Researcher: The binder covers a surface of helices, strands and loops on an ArnR1-like winged helix-turn-helix protein from candidate division MSBL1.

The target sequence: MARSRCEIVSDILETVKNENDCKKTTIIRLANLDWDMASKYLNDLDKDGFLESFEDESKGNEVFELSKKGKLLLKSLKKIRKICTIL

The starting antibody Fv: VH: EVQLVESGAEVKKPGASVKVSCKASGYNIIYYKTTWVRQAPGQGLEWMGWIKASLGNTNYAQRLQGRVTMTTDTSTSTAYMELRSLRSDDTAVYYCARRNPDREHLITPSFDPWGQGTLVTVSS VL: DIQMTQSPSSLSASVGDRVTITCRASQSVFNLLNWYQQKPGKAPKLLISADIDHLSGVPSRFSGSGSGTDFTLTISSLQPDDFATYYCQQSFYLPFTFGQGTKLEIK

A model of the two together, with the target as the first chain:
């Protein structure tokens, strides 16, 4: 049941990659987080430059996208996760 | 049309504090990293830090840590940079700039627009 | 922090000259490097972005090249309006950092 920090990050980045106009509430739901966890992880991922966020031009909501750095991190995490499942 | 307008020039004594404002129009300032960059007379650009209020994030240059505070006022769409314990080598033009996010069809992350700059002079 | 070192610190050149300014990063920044032009009394202006061959409103005589640690800004035929200071800025490692600047004076 408990995911590692890397597994949680991978789930967040995967959600953001796959969802158009990805909002914080979408991340909470699809990456199976609560509000406090999502706030902490999104803060860290934004601070370190793995996520970008900005205002949705028509609706005034914050939306998230992967940075170039975030895309690279997701690829690496998916490879590591696959290897760890085999072992 | 996006624009950043800064507060007017200031003259300060050593040991005082200064607070520079940066009013954004054409976008909601809390959703972007408002970055502060200063330029001493005849010198280059020195990154000071940024604030992104929507995520509760700040990041300050190590050499300024403890002396600088960056805040926003959502109701006025204004960012503030406060520098305390001023010294003569803090004399500079202080710029705010919006950091544009890294997006798929993108200009590499860059600073645009810039405020017009605020001269802060620190002298005895 | 990533150190960005520009060369030369200043130079003088004549109208019509080909000018090159270099920027070296202390670690690879891949291709994520911007160039800014700053005229006296004005805020910096984005001149070259690594991902864009041509920015609107920038004369074609300006070009950027390089990747990894070594980057070059070239002005193919210097004009009087090109008197300014030029800065590189890396956009890969946080915090994003600037070179110390290259002041271009026209004889």
């Amino acid at each position: 049941m408990a995911r590692s920090r890397c597994e949680i990050v991978s789930d967040i980045l995967e959600t953001v990659k796959n969802e158009n106009d990805c909002k914080k509430t979408t991340i909470i739901r699809l990456a199976n987080l609560d509000w406090d966890m999502a706030s902490k992880y999104l803060n860290d991922l934004d601070k370190d430059g793995f996520l970008e966020s900005f205002e949705d031009e028509s609706k005034g909501n914050e939306v998230f996208e992967l940075s170039k750095k975030g895309k690279l991190l997701l690829k690496s995490l998916k490879k590591i996760r696959k290897i760890c499942t085999i072992l | 049309e996006v624009q950043l307008v800064e507060s007017g020039a200031e003259v300060k004594k050593p040991g005082a504090s200064v607070k520079v404002s940066c009013k954004a129009s054409g976008y909601n300032i809390i959703y972007y990293k408002t970055t502060w960059v200063r330029q001493a007379p005849g010198q280059g650009l020195e990154w000071m830090g940024w604030i992104k209020a929507s995520l509760g994030n700040t990041n300050y240059a190590q050499r300024l840590q403890g002396r600088v505070t960056m805040t926003t006022d959502t109701s006025t769409s204004t960012a503030y940079m406060e520098l305390r314990s001023l010294r003569s080598d803090d004399t500079a033009v202080y710029y705010c700039a919006r950091r544009n996010p890294d997006r798929e069809h993108l200009i590499t992350p860059s600073f645009d627009p810039w405020g017009q700059g605020t001269l802060v002079t620190v002298s005895s | 922090d990533i150190q960005m070192t520009q060369s030369p610190s200043s130079l003088s050149a004549s109208v019509g000259d080909r000018v090159t300014i270099t920027c070296r990063a202390s670690q690879s920044v891949f291709n994520l490097l911007n160039w800014y032009q700053q005229k006296p009394g004005k805020a910096p202006k984005l001149l070259i972005s690594a991902d864009i061959d041509h920015l609107s409103g920038v004369p074609s005589r300006f070009s950027g090249s390089g990747s990894g640690t070594d980057f070059t800004l070239t002005i193919s035929s210097l004009q009087p309006d090109d008197f300014a200071t030029y800065y590189c800025q890396q956009s890969f490692y946080l915090p994003f950092t600037f070179g110390q600047g290259t002041k271009l004076e026209i004889k």

Modeller: Structures and outcomes here are all computed predictions, with no laboratory measurement behind them. Binder residues carry HC or LC for heavy or light chain, numbered sequentially along each; unlabelled residues are the target's.

Researcher: What about HC Y32F with HC N57D? In CDR-H1, HC Y32 rests against F54; in CDR-H2, HC N57 hydrogen-bonds to N43 and D46.

Modeller: Predicted binding is much weaker, with no reliable placement. Aspartate may be repelled by D46, though the lost tyrosine hydroxyl could also matter.

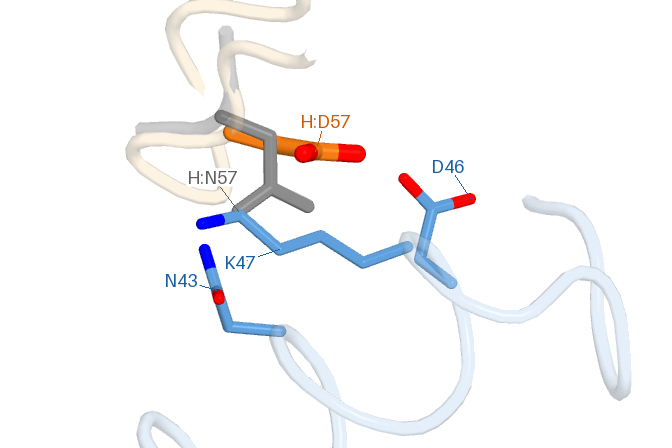
HC N57D beside N43, D46 and K47, with the old side chain gray, the new orange and the target blue. Throughout, dashed lines are the polar contacts of just the one model drawn; some don't hold up in repeat predictions, and the text doesn't count them.

Researcher: And HC Y32N with HC R103N? That CDR-H3 arginine lies against F54 and pairs with E65.

Modeller: The modelled interface deteriorates, and the pose is uncertain. Short asparagines probably cannot replace the packing and charge.

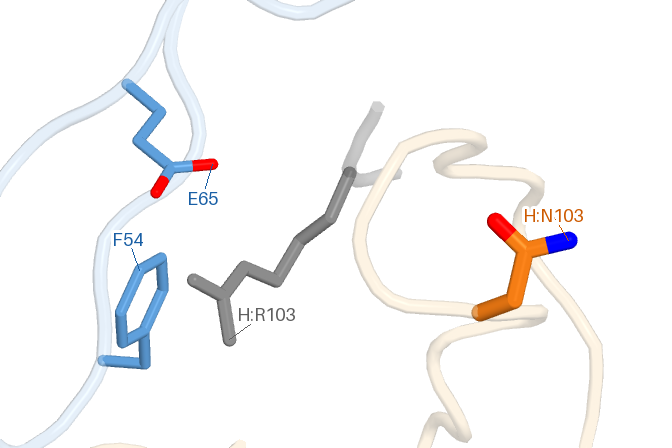
HC R103N with F54 and E65, overlaid on the earlier design's pose.

Researcher: Suppose HC R103K comes with HC T58Q, where the threonine grazes K47?

Modeller: The pair is predicted to be tolerated, and the parent sequence stays. Glutamine still grazes K47. Lysine loses the F54 packing but keeps the E65 salt bridge, suggesting that charge matters more.

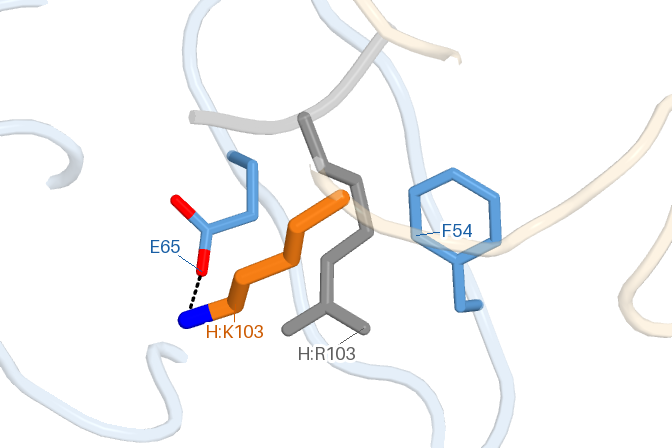
HC R103K with F54 and E65.

Researcher: LC F92, in CDR-L3, only brushes K69. What does LC F92I do?

Modeller: It is predicted to diminish binding, leaving no dependable pose. So light a contact does not explain the loss.

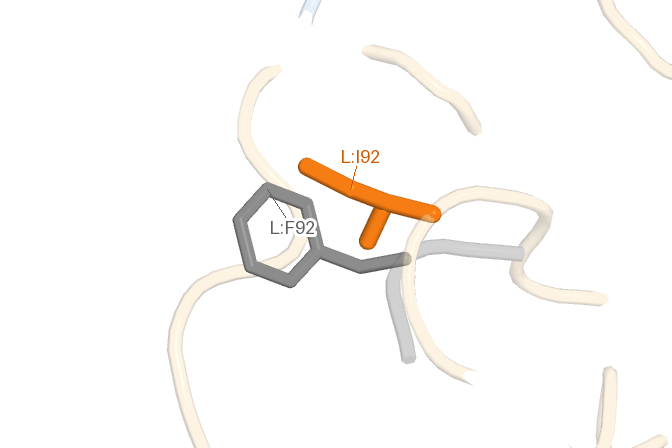
LC F92I, with no target residue near enough to draw.

Researcher: How about HC I107S with LC L94Y? The isoleucine has no lasting contact; the leucine skims K47 and D48.

Modeller: Predicted binding is stronger, and this becomes the parent sequence. Serine approaches K68 and K71, while tyrosine also reaches G49. Polar groups may suit this charged surface, but neither mutation can be credited alone.

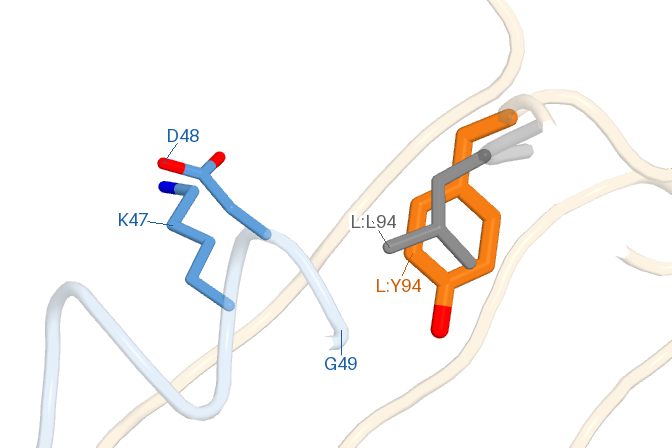
LC L94Y with K47, D48 and G49.

Researcher: Take HC K33R with HC L55W. The lysine pairs with D46; the CDR-H2 leucine leans on D46 and hydrogen-bonds to N43 through its backbone.

Modeller: Predicted binding is about the same, so neither is kept. Arginine adds an E52 salt bridge and tryptophan spreads over L42, F64 and their neighbours, but hydrogen bonds lost elsewhere may offset this.

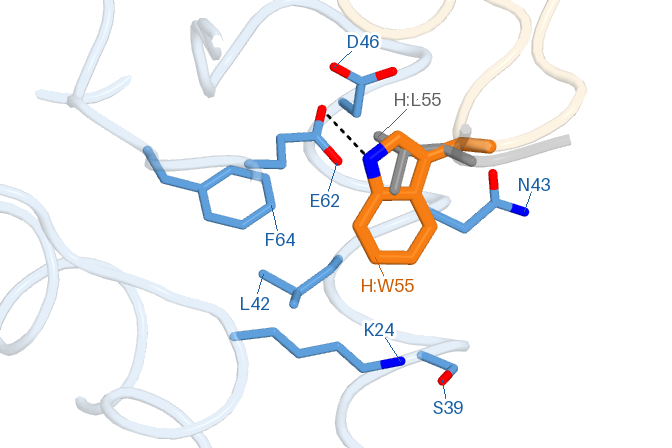
HC L55W with residues including L42, N43, E62 and F64.

Researcher: What of HC K52R, HC S54F, HC L55Q and LC D51N? HC K52 bonds with D46, S53 and E62, HC S54 with E62, and LC D51 with K68.

Modeller: This variant is expected to be a weaker binder. Arginine keeps its salt bridges, but phenylalanine cannot hydrogen-bond to E62, glutamine gives up the leucine's contacts, and asparagine leaves K68. The cause cannot be singled out.

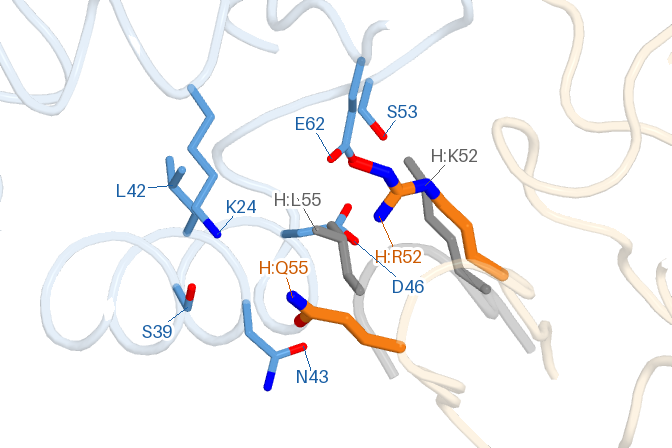
HC K52R and HC L55Q with residues including N43, D46, S53 and E62.

Researcher: And HC L55E alone, replacing that leucine against D46?

Modeller: It is predicted to be damaging. Glutamate lands near E62, and neighbouring hydrogen bonds to N43, S53 and E62 disappear, plausibly through charge repulsion.

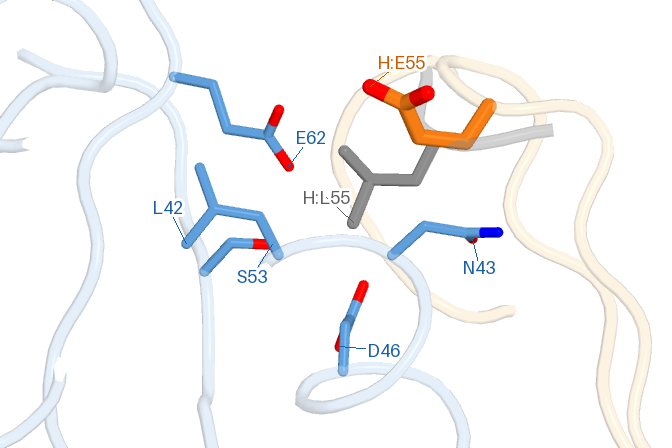
HC L55E with L42, N43, D46, S53 and E62.

Researcher: Consider HC P101A, HC L106H, HC S107T and LC Y94R. The proline grazes F54, the leucine covers E52, F54 and E65, and the serine and tyrosine keep their light contacts.

Modeller: The modelled interface deteriorates. Arginine gains a D48 salt bridge and threonine skims the strands, but alanine and histidine lose contact. Reduced packing around F54 may outweigh the gain.

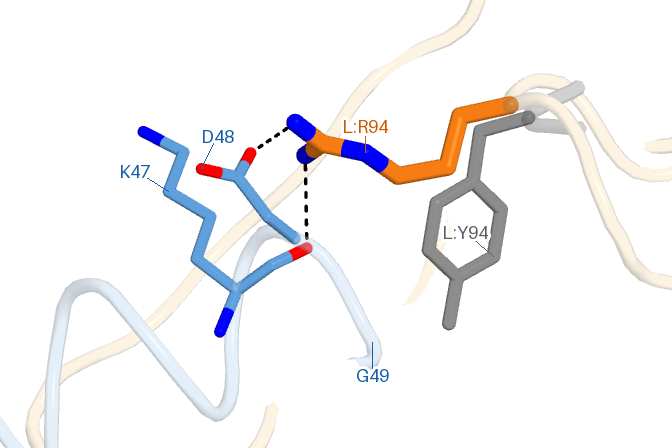
LC Y94R with K47, D48 and G49.

Researcher: What about HC P109V with LC D51A? The proline brushes E52; the CDR-L2 aspartate pairs with K68.

Modeller: Together they are predicted to be advantageous, and both enter the parent sequence. Valine still only brushes E52 and the K68 salt bridge is gone, so these contacts leave the gain unexplained.

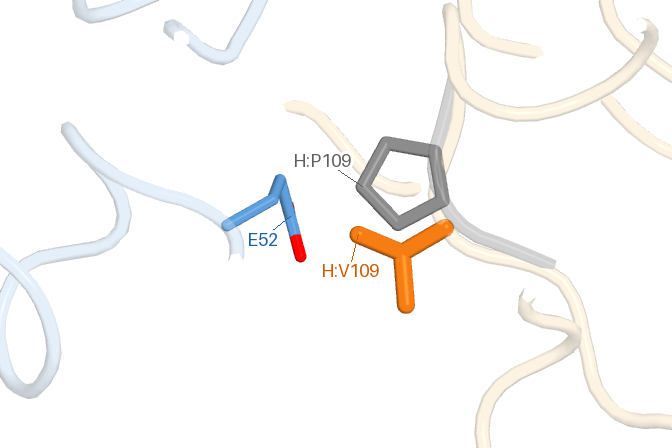
HC P109V with E52.

Researcher: And HC Y31W with HC L55R? The tyrosine lies on E55 and E62 and hydrogen-bonds to the G60 backbone; the leucine touches N43, D46 and F64.

Modeller: Predicted binding is far weaker. Tryptophan trades the G60 bond for one to E55, and arginine pairs with E62, but HC S54 and HC N57 lose hydrogen bonds. The larger side chains may displace their neighbours.

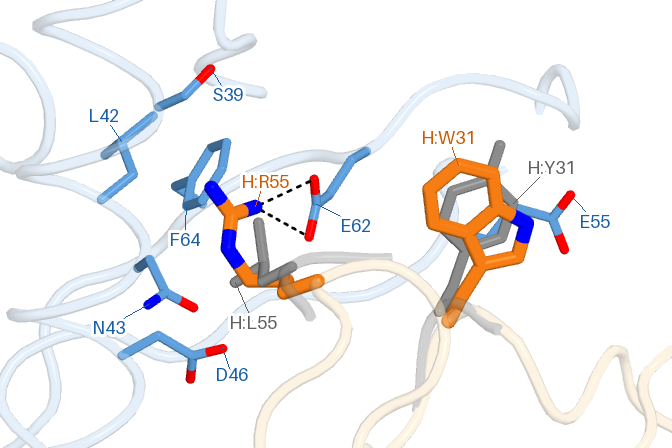
HC L55R and HC Y31W with residues including D46, E55, E62 and F64.

Researcher: HC R99 pairs with E52, and LC L32 rests on K68. How do HC R99Y and LC L32I fare?

Modeller: They are predicted to diminish binding. Isoleucine still meets K68 while tyrosine loses contact, making the missing salt bridge the likelier cause.

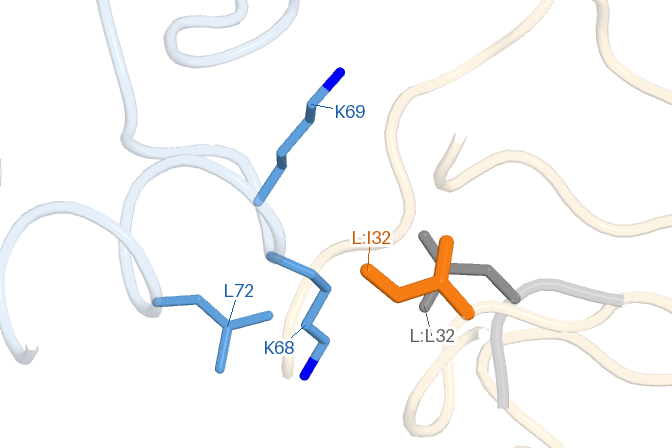
LC L32I with K68, K69 and L72.

Researcher: Take HC I29F, HC Y31F, HC L106P and LC Y93D. HC I29 and LC Y93 make no steady contact, HC Y31 meets E55, G60 and E62, and HC L106 touches F54.

Modeller: The modelled interface improves, and all four join the parent sequence. HC F29 stays off the target, HC F31 extends to N61, proline covers F54 and E65, and aspartate pairs with K69. Packing and charge complementarity may both contribute.

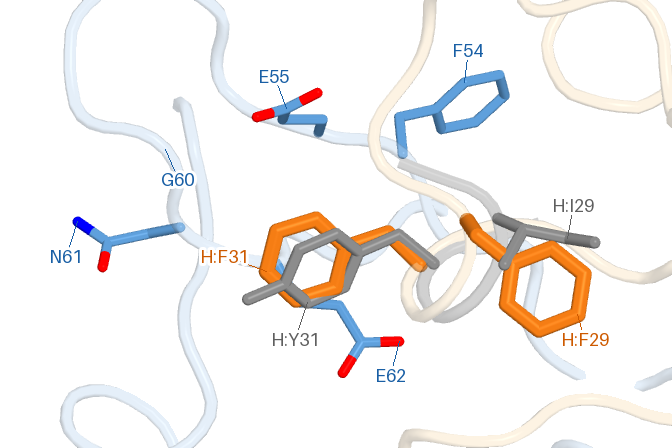
HC Y31F and HC I29F with F54, E55, G60, N61 and E62.

Researcher: What does HC L55V do? The leucine now leans on D46.

Modeller: It is predicted to boost binding and is carried forward. Valine settles against N43, although HC S54 loses its E62 bond. A compact nonpolar side chain probably fits best, since variants with polar or charged replacements here fare worse and the tryptophan variant gains nothing.

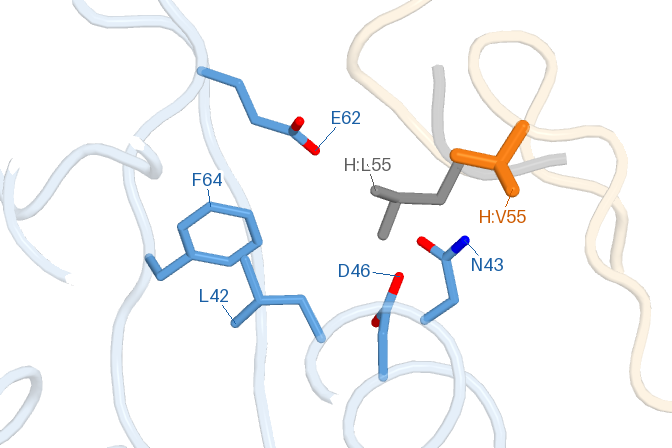
HC L55V with L42, N43, D46, E62 and F64.

Researcher: And HC F111L with LC F30Y? The former has no lasting target contact; the latter lies on K68 and L72.

Modeller: This is expected to be a weaker binder. Tyrosine keeps that packing and leucine stays off the target, so the cause may be indirect: HC R99 leaves F54, and HC R103 swaps D21 for E57.

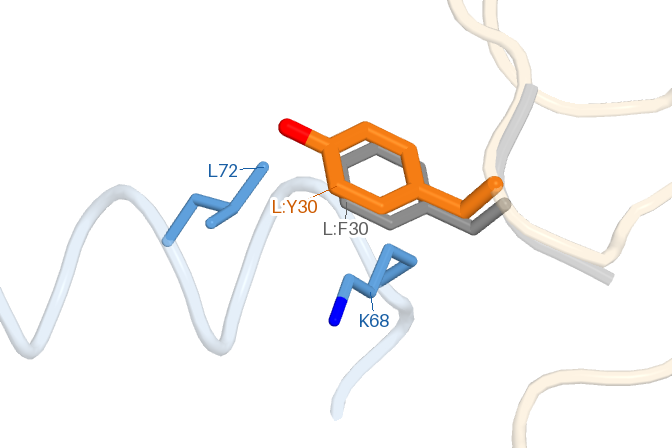
LC F30Y with K68 and L72.

Researcher: Which design is best overall?

Modeller: The parent sequence that gains HC L55V. Its modelled interface is confident, and its predicted binding far stronger than at the start.

Its sequence: VH: EVQLVESGAEVKKPGASVKVSCKASGYNFIFYKTTWVRQAPGQGLEWMGWIKASVGNTNYAQRLQGRVTMTTDTSTSTAYMELRSLRSDDTAVYYCARRNPDREHPSTVSFDPWGQGTLVTVSS VL: DIQMTQSPSSLSASVGDRVTITCRASQSVFNLLNWYQQKPGKAPKLLISAAIDHLSGVPSRFSGSGSGTDFTLTISSLQPDDFATYYCQQSFDYPFTFGQGTKLEIK

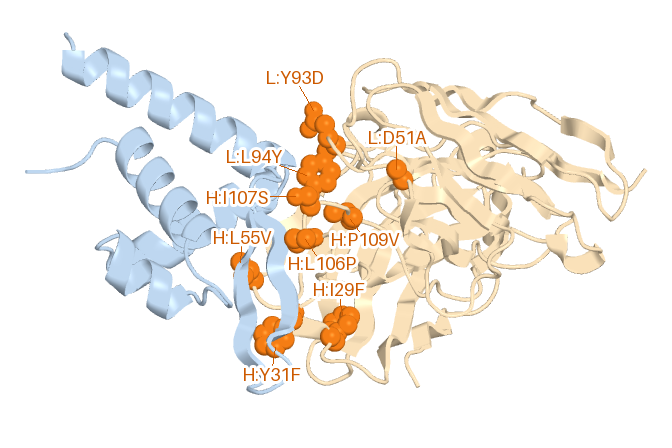
The final complex, target pale blue and binder pale orange, with changed side chains as orange spheres.

Researcher: So what does this target want?

Modeller: The predictions favor positive side chains at HC 33, 52, 99 and 103, facing acidic D46, E62, E52 and E65. They favor aromatics at HC 31 and 32 over the strand carrying F54 and E55, proline packing at HC 106, and compact valine at HC 55 with asparagine at HC 57 against N43. Around K68, K69 and L72, they favor phenylalanines at LC 30 and 92, aspartate at LC 93 and serine at HC 107, though many of these preferences come from combined mutations. They disfavor acid near D46 and E62, removing the positive partners of E52 and E65, and assuming that an extra salt bridge makes a better design.